User: The target is an HPr family phosphocarrier protein from Desulfobulbus: MKTCACDLVVGNRRGVHSRVATRLAGIAAEFGVVLSISRADETVDCSSILDVLALALVEGTNLTLRADGDRAEGALQAALVLLTSQDDS

The starting binder is a nanobody: QVQLVESGGGLVQAGGSLRLSCAASGSISDDYLNGWYRQAPGKQRDFLAVILNPRNTGYADSVKGRFTISRDNAKNTAYLQMNSLKVEDTAVYYCAARDISPTDYQYWGQGTQVTVSS

Predicted complex (target, then binder):
């Protein structure tokens, strides 16, 4: 079992909107890992698109992303790239 | 093409510190991920740390708090500061660079040996 985490700043100009949240849930499913986002006192499971959207993560928000599973590194890097990209094209 | 050259490996006593460097050359964008990995004899290559910039960094739990990744963009060089080294940290350490463009290419260095003696 592998675990890793990263600190990142949301880079998407529109924040973590519905398309980004959907892609994030897709990464967790594809890699078979538990992905979670933490900001301040809140932690949500990224498999829940609605919980991620409820965080209202805007550009410039600091957060911690944690991945737990055998493919945690791959999931973490894919999610890091997704969340720090300035657009979602 | 991107070429990566690791340096700074060597022999160190347990409890000691080393700083590894990874100099990148070639056609690399301003937006790329640097990563550090290691492979001990008979084991799979393990992820250690990743950086996009100082505010976007990640670590494997096994090294968090002991290892620090950083990058000097002016020198196109990533670093891994390794403190409180243990015998089980003995491995070949590899630098990686991943272009975050649509091509999503990952480049590897040749590796540098780190040996921690008790």
């Amino acid at each position: 079992m592998k675990t890793c985490a990263c600190d990142l700043v949301v880079g998407n100009r529109r924040g973590v909107h519905s398309r980004v949240a959907t892609r994030l849930a897709g990464i967790a499913a594809e890699f078979g890992v538990v992905l979670s986002i933490s900001r301040a006192d809140e932690t949500v499971d990224c498999s829940s698109i609605l919980d991620v959207l409820a965080l209202a993560l805007v550009e410039g928000t600091n957060l911690t992303l944690r991945a737990d599973g055998d493919r945690a590194e791959g999931a973490l890097q894919a999610a890091l790239v997704l969340l720090t990209s300035q657009d979602d094209s | 093409q991107v070429q990566l050259v690791e340096s700074g490996g060597g022999l160190v006593q347990a409890g000691g510190s080393l700083r590894l460097s990874c100099a990148a050359s070639g056609s690399i964008s301003d937006d790329y991920l640097n990563g550090w990995y290691r492979q001990a004899p008979g084991k799979q290559r393990d992820f250690l740390a990743v950086i996009l910039n100082p505010r976007n960094t990640g670590y494997a739990d096994s090294v968090k708090g002991r290892f620090t990744i950083s990058r000097d963009n002016a020198k196109n060089t990533a670093y891994l500061q390794m403190n409180s080294l243990k015998v089980e940290d003995t491995a070949v350490y590899y630098c990686a660079a991943r272009d975050i463009s649509p091509t999503d290419y990952q480049y590897w260095g040749q590796g540098t040996q780190v040996t921690v003696s008790s």

Where do they meet?

Model: The site is a target strand, from Thr3 to Val9, and the helical surface carrying Glu73, Gln77, Leu80, Val81 and Thr84. Binder Thr57 and Tyr59 in CDR2 pair backbone to backbone with target Asp7 and Ala5. In the binder's framework, Tyr37 hydrogen-bonds to target Glu73 and Gln77, Phe47 rests against Cys4 and Glu73, and Asp61 holds Thr3 and forms a salt bridge with Arg66. Nanobody numbering is sequential along the chain.

All structures and binding effects here are computed from a predicted interface, not measured.

User: What does swapping binder Arg55 to Met do?

Model: It gives a predicted loss. This CDR2 arginine lies against target Val9 and hydrogen-bonds to Asn62. Methionine keeps the nonpolar contact but lacks the polar tip, which may account for the drop. Arg55 stays.

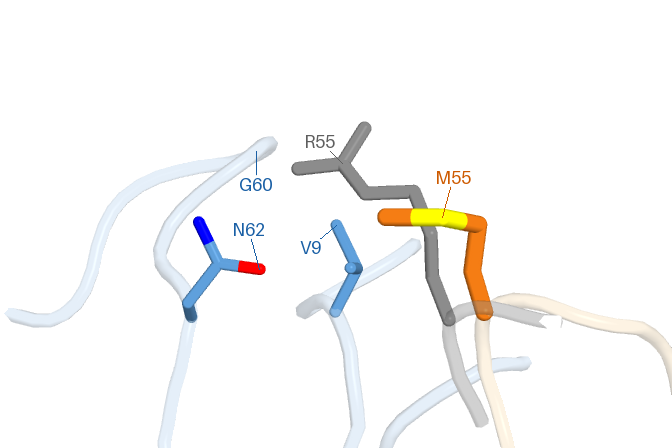
Arg55 to Met near target Val9, Gly60 and Asn62, with the old side chain gray, the new one orange and target residues blue. The close-ups each come from a single predicted structure, whose polar contacts are dashed; a bond that most other predictions lack is treated as absent in the text.

User: And Asn34 to Thr, in CDR1?

Model: That mutant ranks higher and becomes the best design so far. Neither residue touches the target consistently, and binder Leu52 even loses its contact with target Thr84. The contacts don't explain the gain.

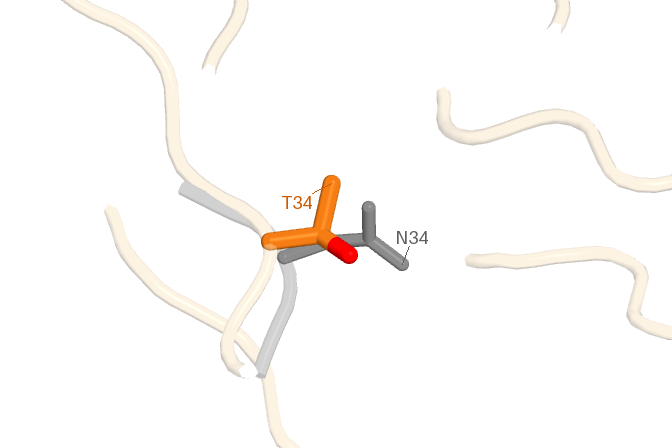
Asn34 to Thr, with no target residue close enough to draw.

User: With Thr34 in place, what about Arg55 to Gly?

Model: A large predicted loss, so it is dropped. Arginine leans on target Val9, whereas glycine only grazes Asp7, Leu8 and Val9. Binder Leu33 also comes away from target Gln77. Removing the side chain probably leaves Val9 uncovered and may loosen the loop.

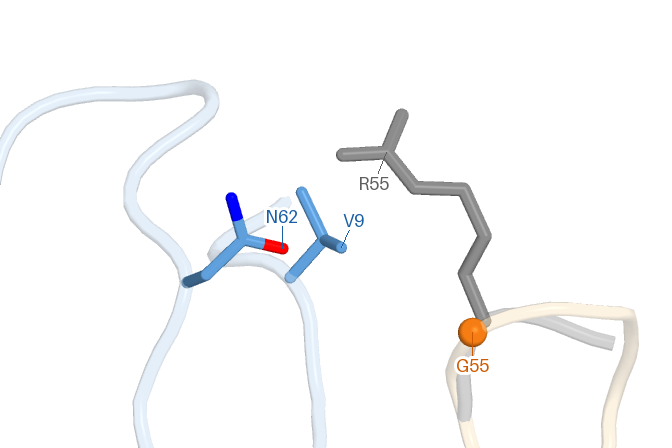
Arg55 to Gly beside target Val9 and Asn62.

User: How do Thr57 to Ser and Gly58 to Ser fare together?

Model: The mutant ranks far lower, and its position on the target becomes uncertain. In the best design so far, binder Thr57 pairs with the backbone of target Asp7, while Gly58 skims Ala5 and Cys6. Serine can make the same backbone bonds, but losing threonine's branch or adding bulk at 58 could disturb the pairing. The swaps can't be judged separately here.

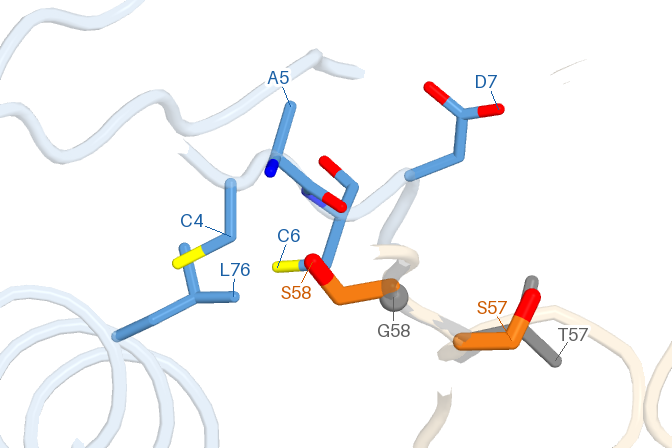
Thr57 to Ser and Gly58 to Ser, laid onto the earlier design's pose, near target Cys4 through Asp7 and Leu76.

User: What about Leu33 to Val with Asn56 to Pro?

Model: This pair underperforms badly in silico, with no dependable docking. Binder Leu33 in CDR1 had covered target Gln77 and Val81, while Asn56 in CDR2 touched Leu8 and Thr84 and hydrogen-bonded to the Val9 backbone. Valine has less reach, and proline restricts the backbone and cannot donate that bond. Either could be responsible.

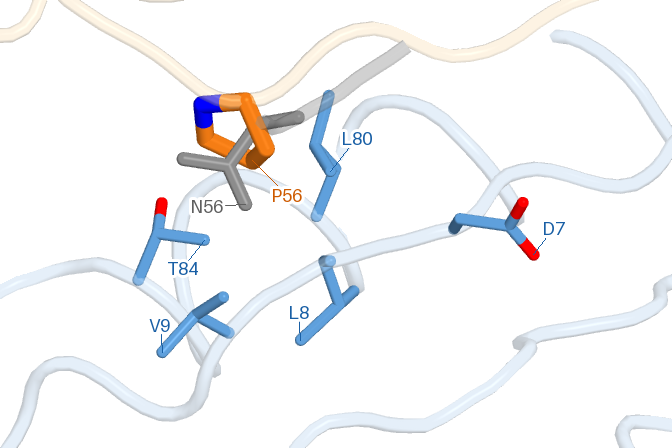
Asn56 to Pro near target Asp7, Leu8, Val9, Leu80 and Thr84.

User: How does Asp99 to Gly in CDR3 compare?

Model: It ranks lower, and Asp99 stays. Neither residue has a lasting target contact. Elsewhere, binder Val50 gains contact with target Gln77, while binder Asp61 loses a hydrogen bond to target Thr3. Glycine may make CDR3 more flexible, but the contacts give no direct explanation.

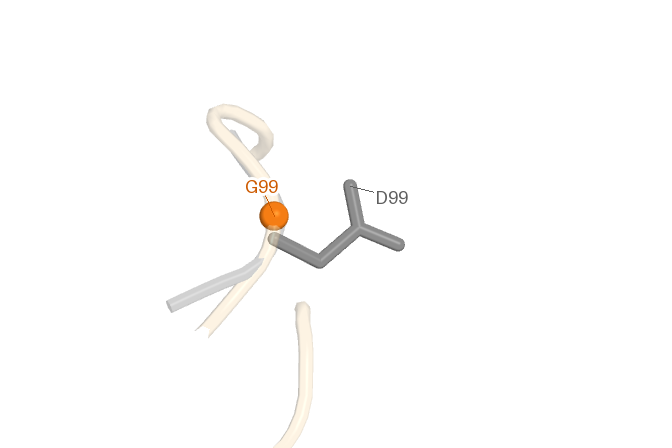
Asp99 to Gly, with no target residue near enough to show.

User: And Asp31 to Asn?

Model: The swap brings a predicted gain and joins Thr34 in the best design so far. It removes a negative charge from CDR1 while keeping nearly the same shape. Neither residue steadily engages the target, so any role for charge is a guess.

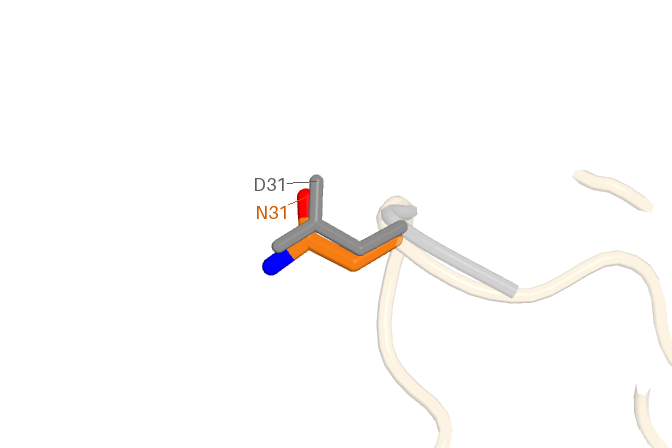
Asp31 to Asn, with no target residue within drawing range.

User: What happens with Leu33 to Pro plus Arg98 to Phe?

Model: The result is a large predicted loss, with no reliable placement. Binder Leu33 had lain on target Gln77 and Val81, and Arg98 in CDR3 had hydrogen-bonded to Gln77. Proline lacks leucine's reach and phenylalanine cannot supply that bond, so both could weaken the modelled hold on the helix.

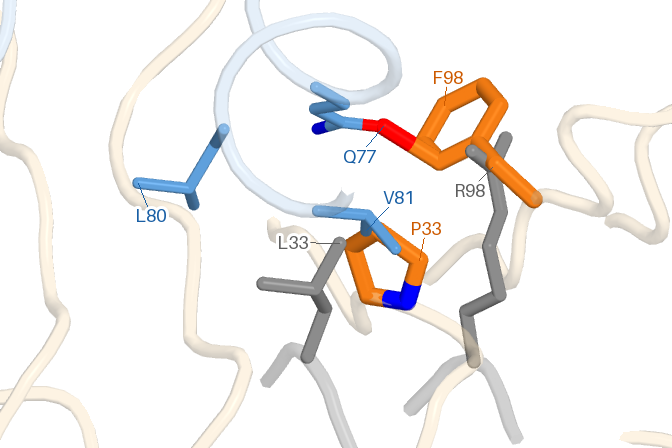
Leu33 to Pro and Arg98 to Phe near target Gln77, Leu80 and Val81.

User: Suppose Leu33 to Val comes with Tyr59 to Asp?

Model: That mutant ranks far lower, and no convincing complex emerges. Valine shortens the side chain over target Gln77 and Val81. Binder Tyr59 pairs with target Ala5 through its backbone, which aspartate could also do, though it generally suits strands less well. Neither swap can be singled out.

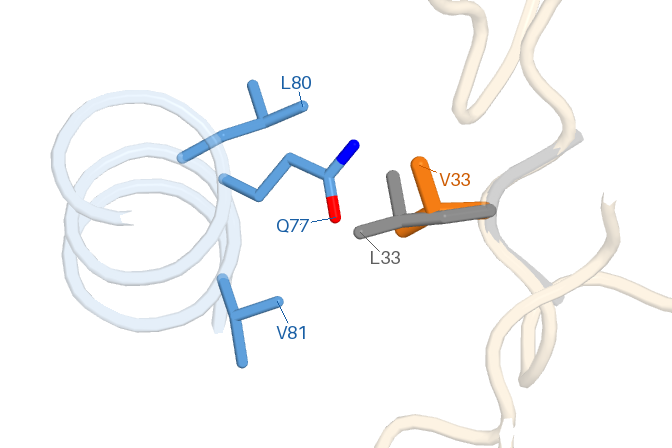
Leu33 to Val facing target Gln77, Leu80 and Val81.

User: What about Arg55 to Ile?

Model: It underperforms by a wide margin in silico. Isoleucine still meets target Val9, as arginine does, so the contacts don't explain the drop. Its shorter, branched shape or missing charge may suit this loop position poorly.

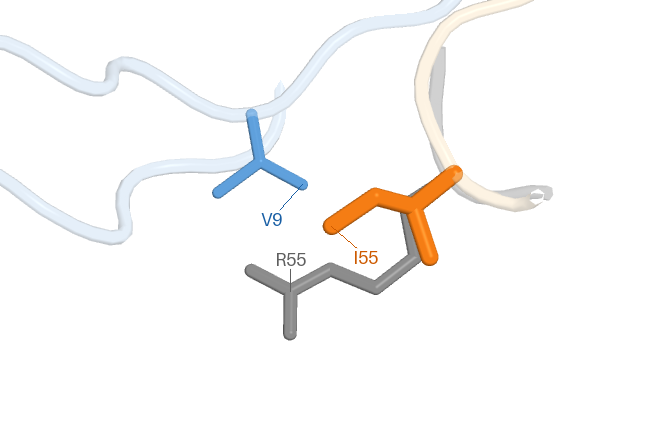
Arg55 to Ile next to target Val9.

User: And Gly58 to Leu on its own?

Model: The predicted loss is large, and the binder has no settled placement. Glycine only brushes target Ala5 and Cys6, but it sits between the binder residues that pair with that strand. There is probably too little room for leucine, so Gly58 stays.

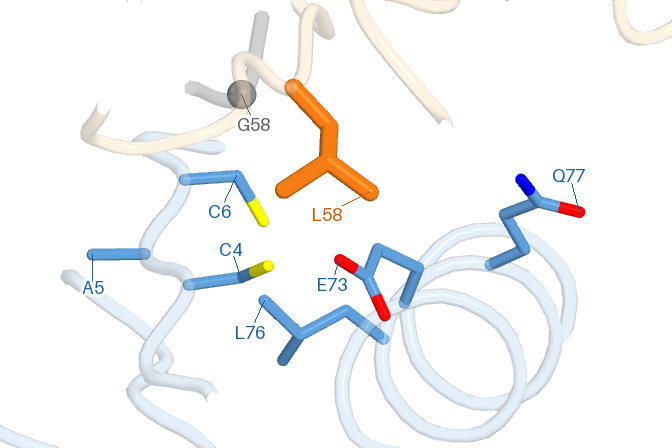
Gly58 to Leu amid target Cys4, Ala5, Cys6, Glu73, Leu76 and Gln77.

User: How about Asn56 to Ile with Gly58 to Trp?

Model: Together they rank far lower, leaving the docking unresolved. Isoleucine cannot make asparagine's side-chain hydrogen bond to the target Val9 backbone, and tryptophan adds great bulk beside target Ala5 and Cys6. Given the leucine result, crowding at 58 could be enough, so this says little about Ile56.

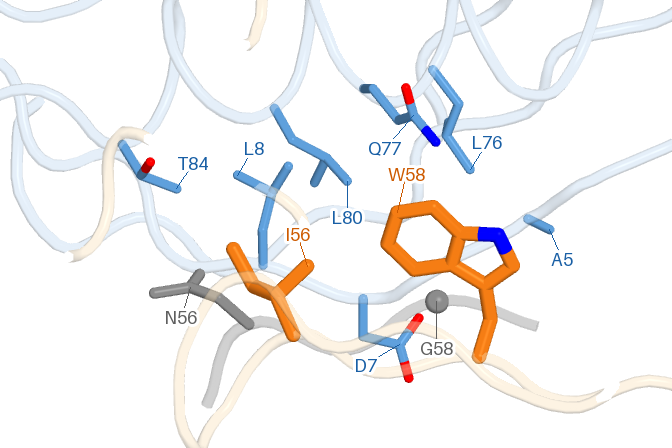
Asn56 to Ile and Gly58 to Trp near target Ala5, Asp7, Leu8, Leu76, Gln77, Leu80 and Thr84.

User: What does Ile100 to Val do?

Model: It ranks about level with the best design so far, which keeps Ile100. Both side chains sit against target Val81 from CDR3. This nonpolar contact seems not to need isoleucine's extra carbon.

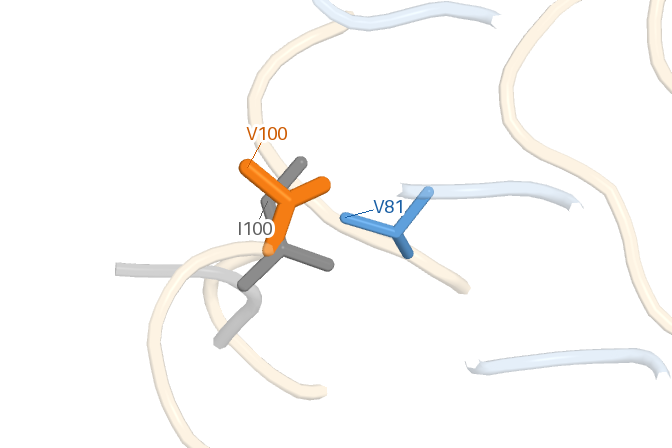
Ile100 to Val against target Val81.

User: And Arg98 to Tyr?

Model: That is a large predicted loss, with no trustworthy bound arrangement. Arginine had hydrogen-bonded to target Gln77. Tyrosine can donate a hydrogen bond too, but its rigid, uncharged ring may fit poorly where a flexible chain did. The same could apply to the earlier phenylalanine.

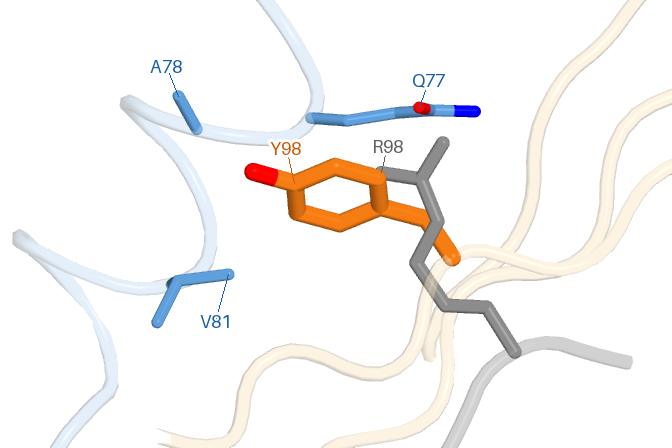
Arg98 to Tyr near target Gln77, Ala78 and Val81.

User: How does Arg55 to Ser fare?

Model: It ranks far lower. Like glycine, serine gives up arginine's contact with target Val9 for a faint touch on Asp7, Leu8 and Val9. A small polar group apparently cannot stand in for the long side chain.

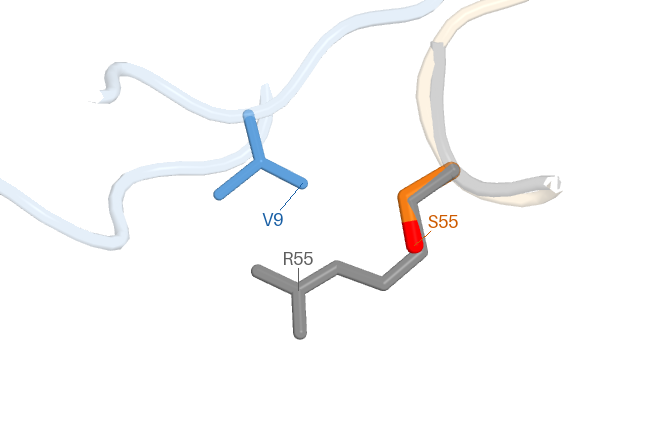
Arg55 to Ser beside target Val9.

User: What about Leu33 to His with Gly58 to Ser?

Model: The mutant underperforms heavily in silico and cannot be placed with confidence. Histidine puts a polar ring where leucine met target Gln77 and Val81, and serine adds a side chain by Ala5 and Cys6. Both mutants containing Ser58 fare poorly, which fits crowding, but each carries another swap.

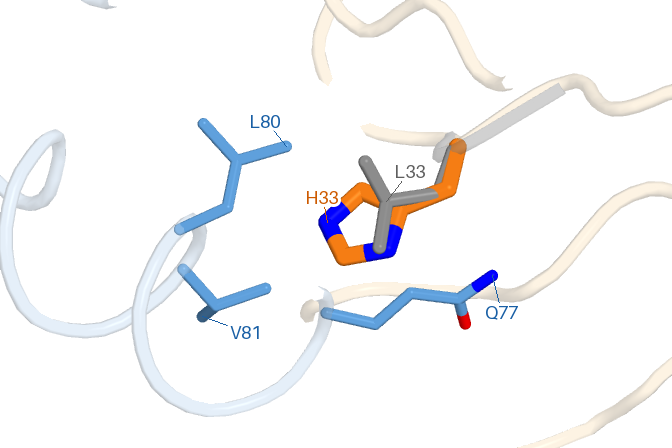
Leu33 to His, laid onto the earlier design's pose, near target Gln77, Leu80 and Val81.

User: And Arg55 to Ile combined with Ile100 to Val?

Model: The predicted loss is large. The new residues keep their contacts with target Val9 and Val81, respectively, and binder Asn56 even gains one with target Leu80. Since Val100 alone is neutral and Ile55 alone ranks far lower, Ile55 is the likely cause.

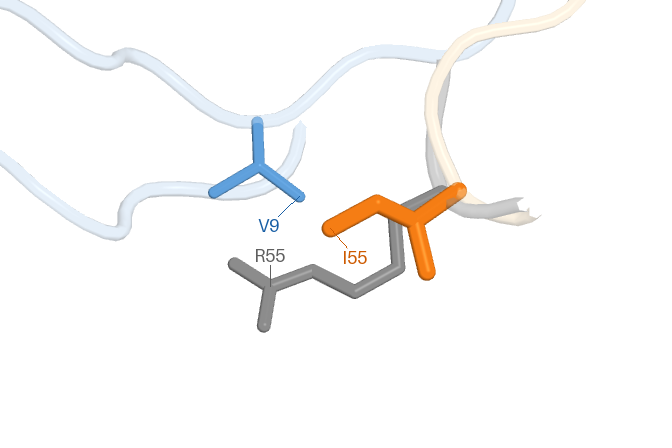
Arg55 to Ile alongside target Val9.

User: What happens with Asn56 to Ser and Pro102 to Ala?

Model: This mutant outperforms the best design so far in silico, and both swaps are kept. Serine still touches target Leu8 but gives up asparagine's Thr84 contact and bond to the Val9 backbone. Position 102 in CDR3 has no stable target contact either way. Binder Tyr105 now rests on and hydrogen-bonds to target Gln77, while binder Leu33 leaves it. Removing proline may let CDR3 rearrange, but neither swap can be credited alone.

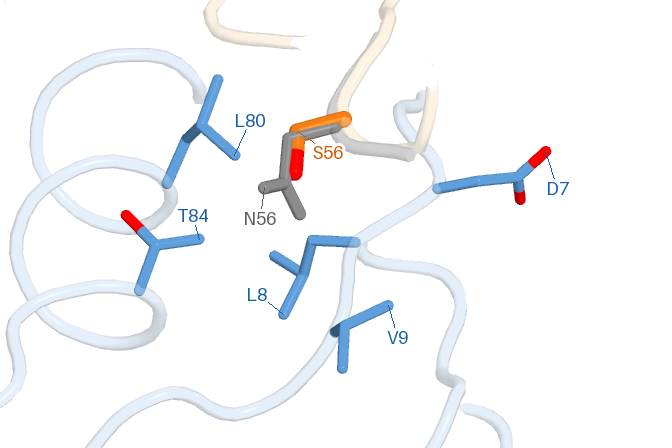
Asn56 to Ser near target Asp7, Leu8, Val9, Leu80 and Thr84.

User: Which design is best overall?

Model: The one combining Asp31 to Asn, Asn34 to Thr, Asn56 to Ser and Pro102 to Ala. It ranks far higher than the start, with a confidently predicted interface.

Its sequence is: QVQLVESGGGLVQAGGSLRLSCAASGSISDNYLTGWYRQAPGKQRDFLAVILNPRSTGYADSVKGRFTISRDNAKNTAYLQMNSLKVEDTAVYYCAARDISATDYQYWGQGTQVTVSS

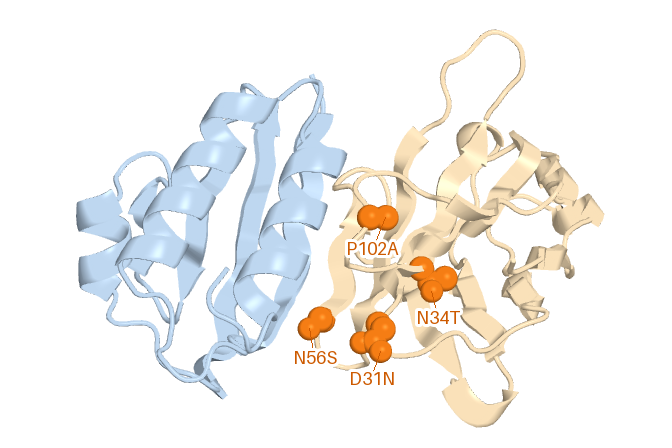
The whole final complex, with the target pale blue, the binder pale orange and side chains that differ from the start as orange spheres.

User: So what does this target want from a binder?

Model: Along the target strand, the predictions favor backbone pairing from binder Thr57 and Tyr59, with glycine between them. They favor long, charged Arg55 over target Val9, while a small serine at 56 suffices against Leu8. Binder Asp61 supplies an acidic partner for target Arg66 and also holds Thr3.

On the helix, the favored design sets nonpolar Leu33 and Ile100 against target Val81, with valine serving equally at 100, and Val50 and Leu52 against Gln77 and Thr84. Binder Tyr37 and Tyr105 hydrogen-bond to target Gln77, and Tyr37 and Phe47 cover Glu73. Of these, only positions 33 and 100 are varied, and 33 never alone. The predictions also favor Asn31 and Thr34, though neither has a steady target contact.

They argue against bulk at binder position 58, small or branched replacements for Arg55 and, less strongly, methionine there or glycine at 99. Aromatic rings at 98 are also best avoided, even though Arg98 is not among the final design's steady contacts.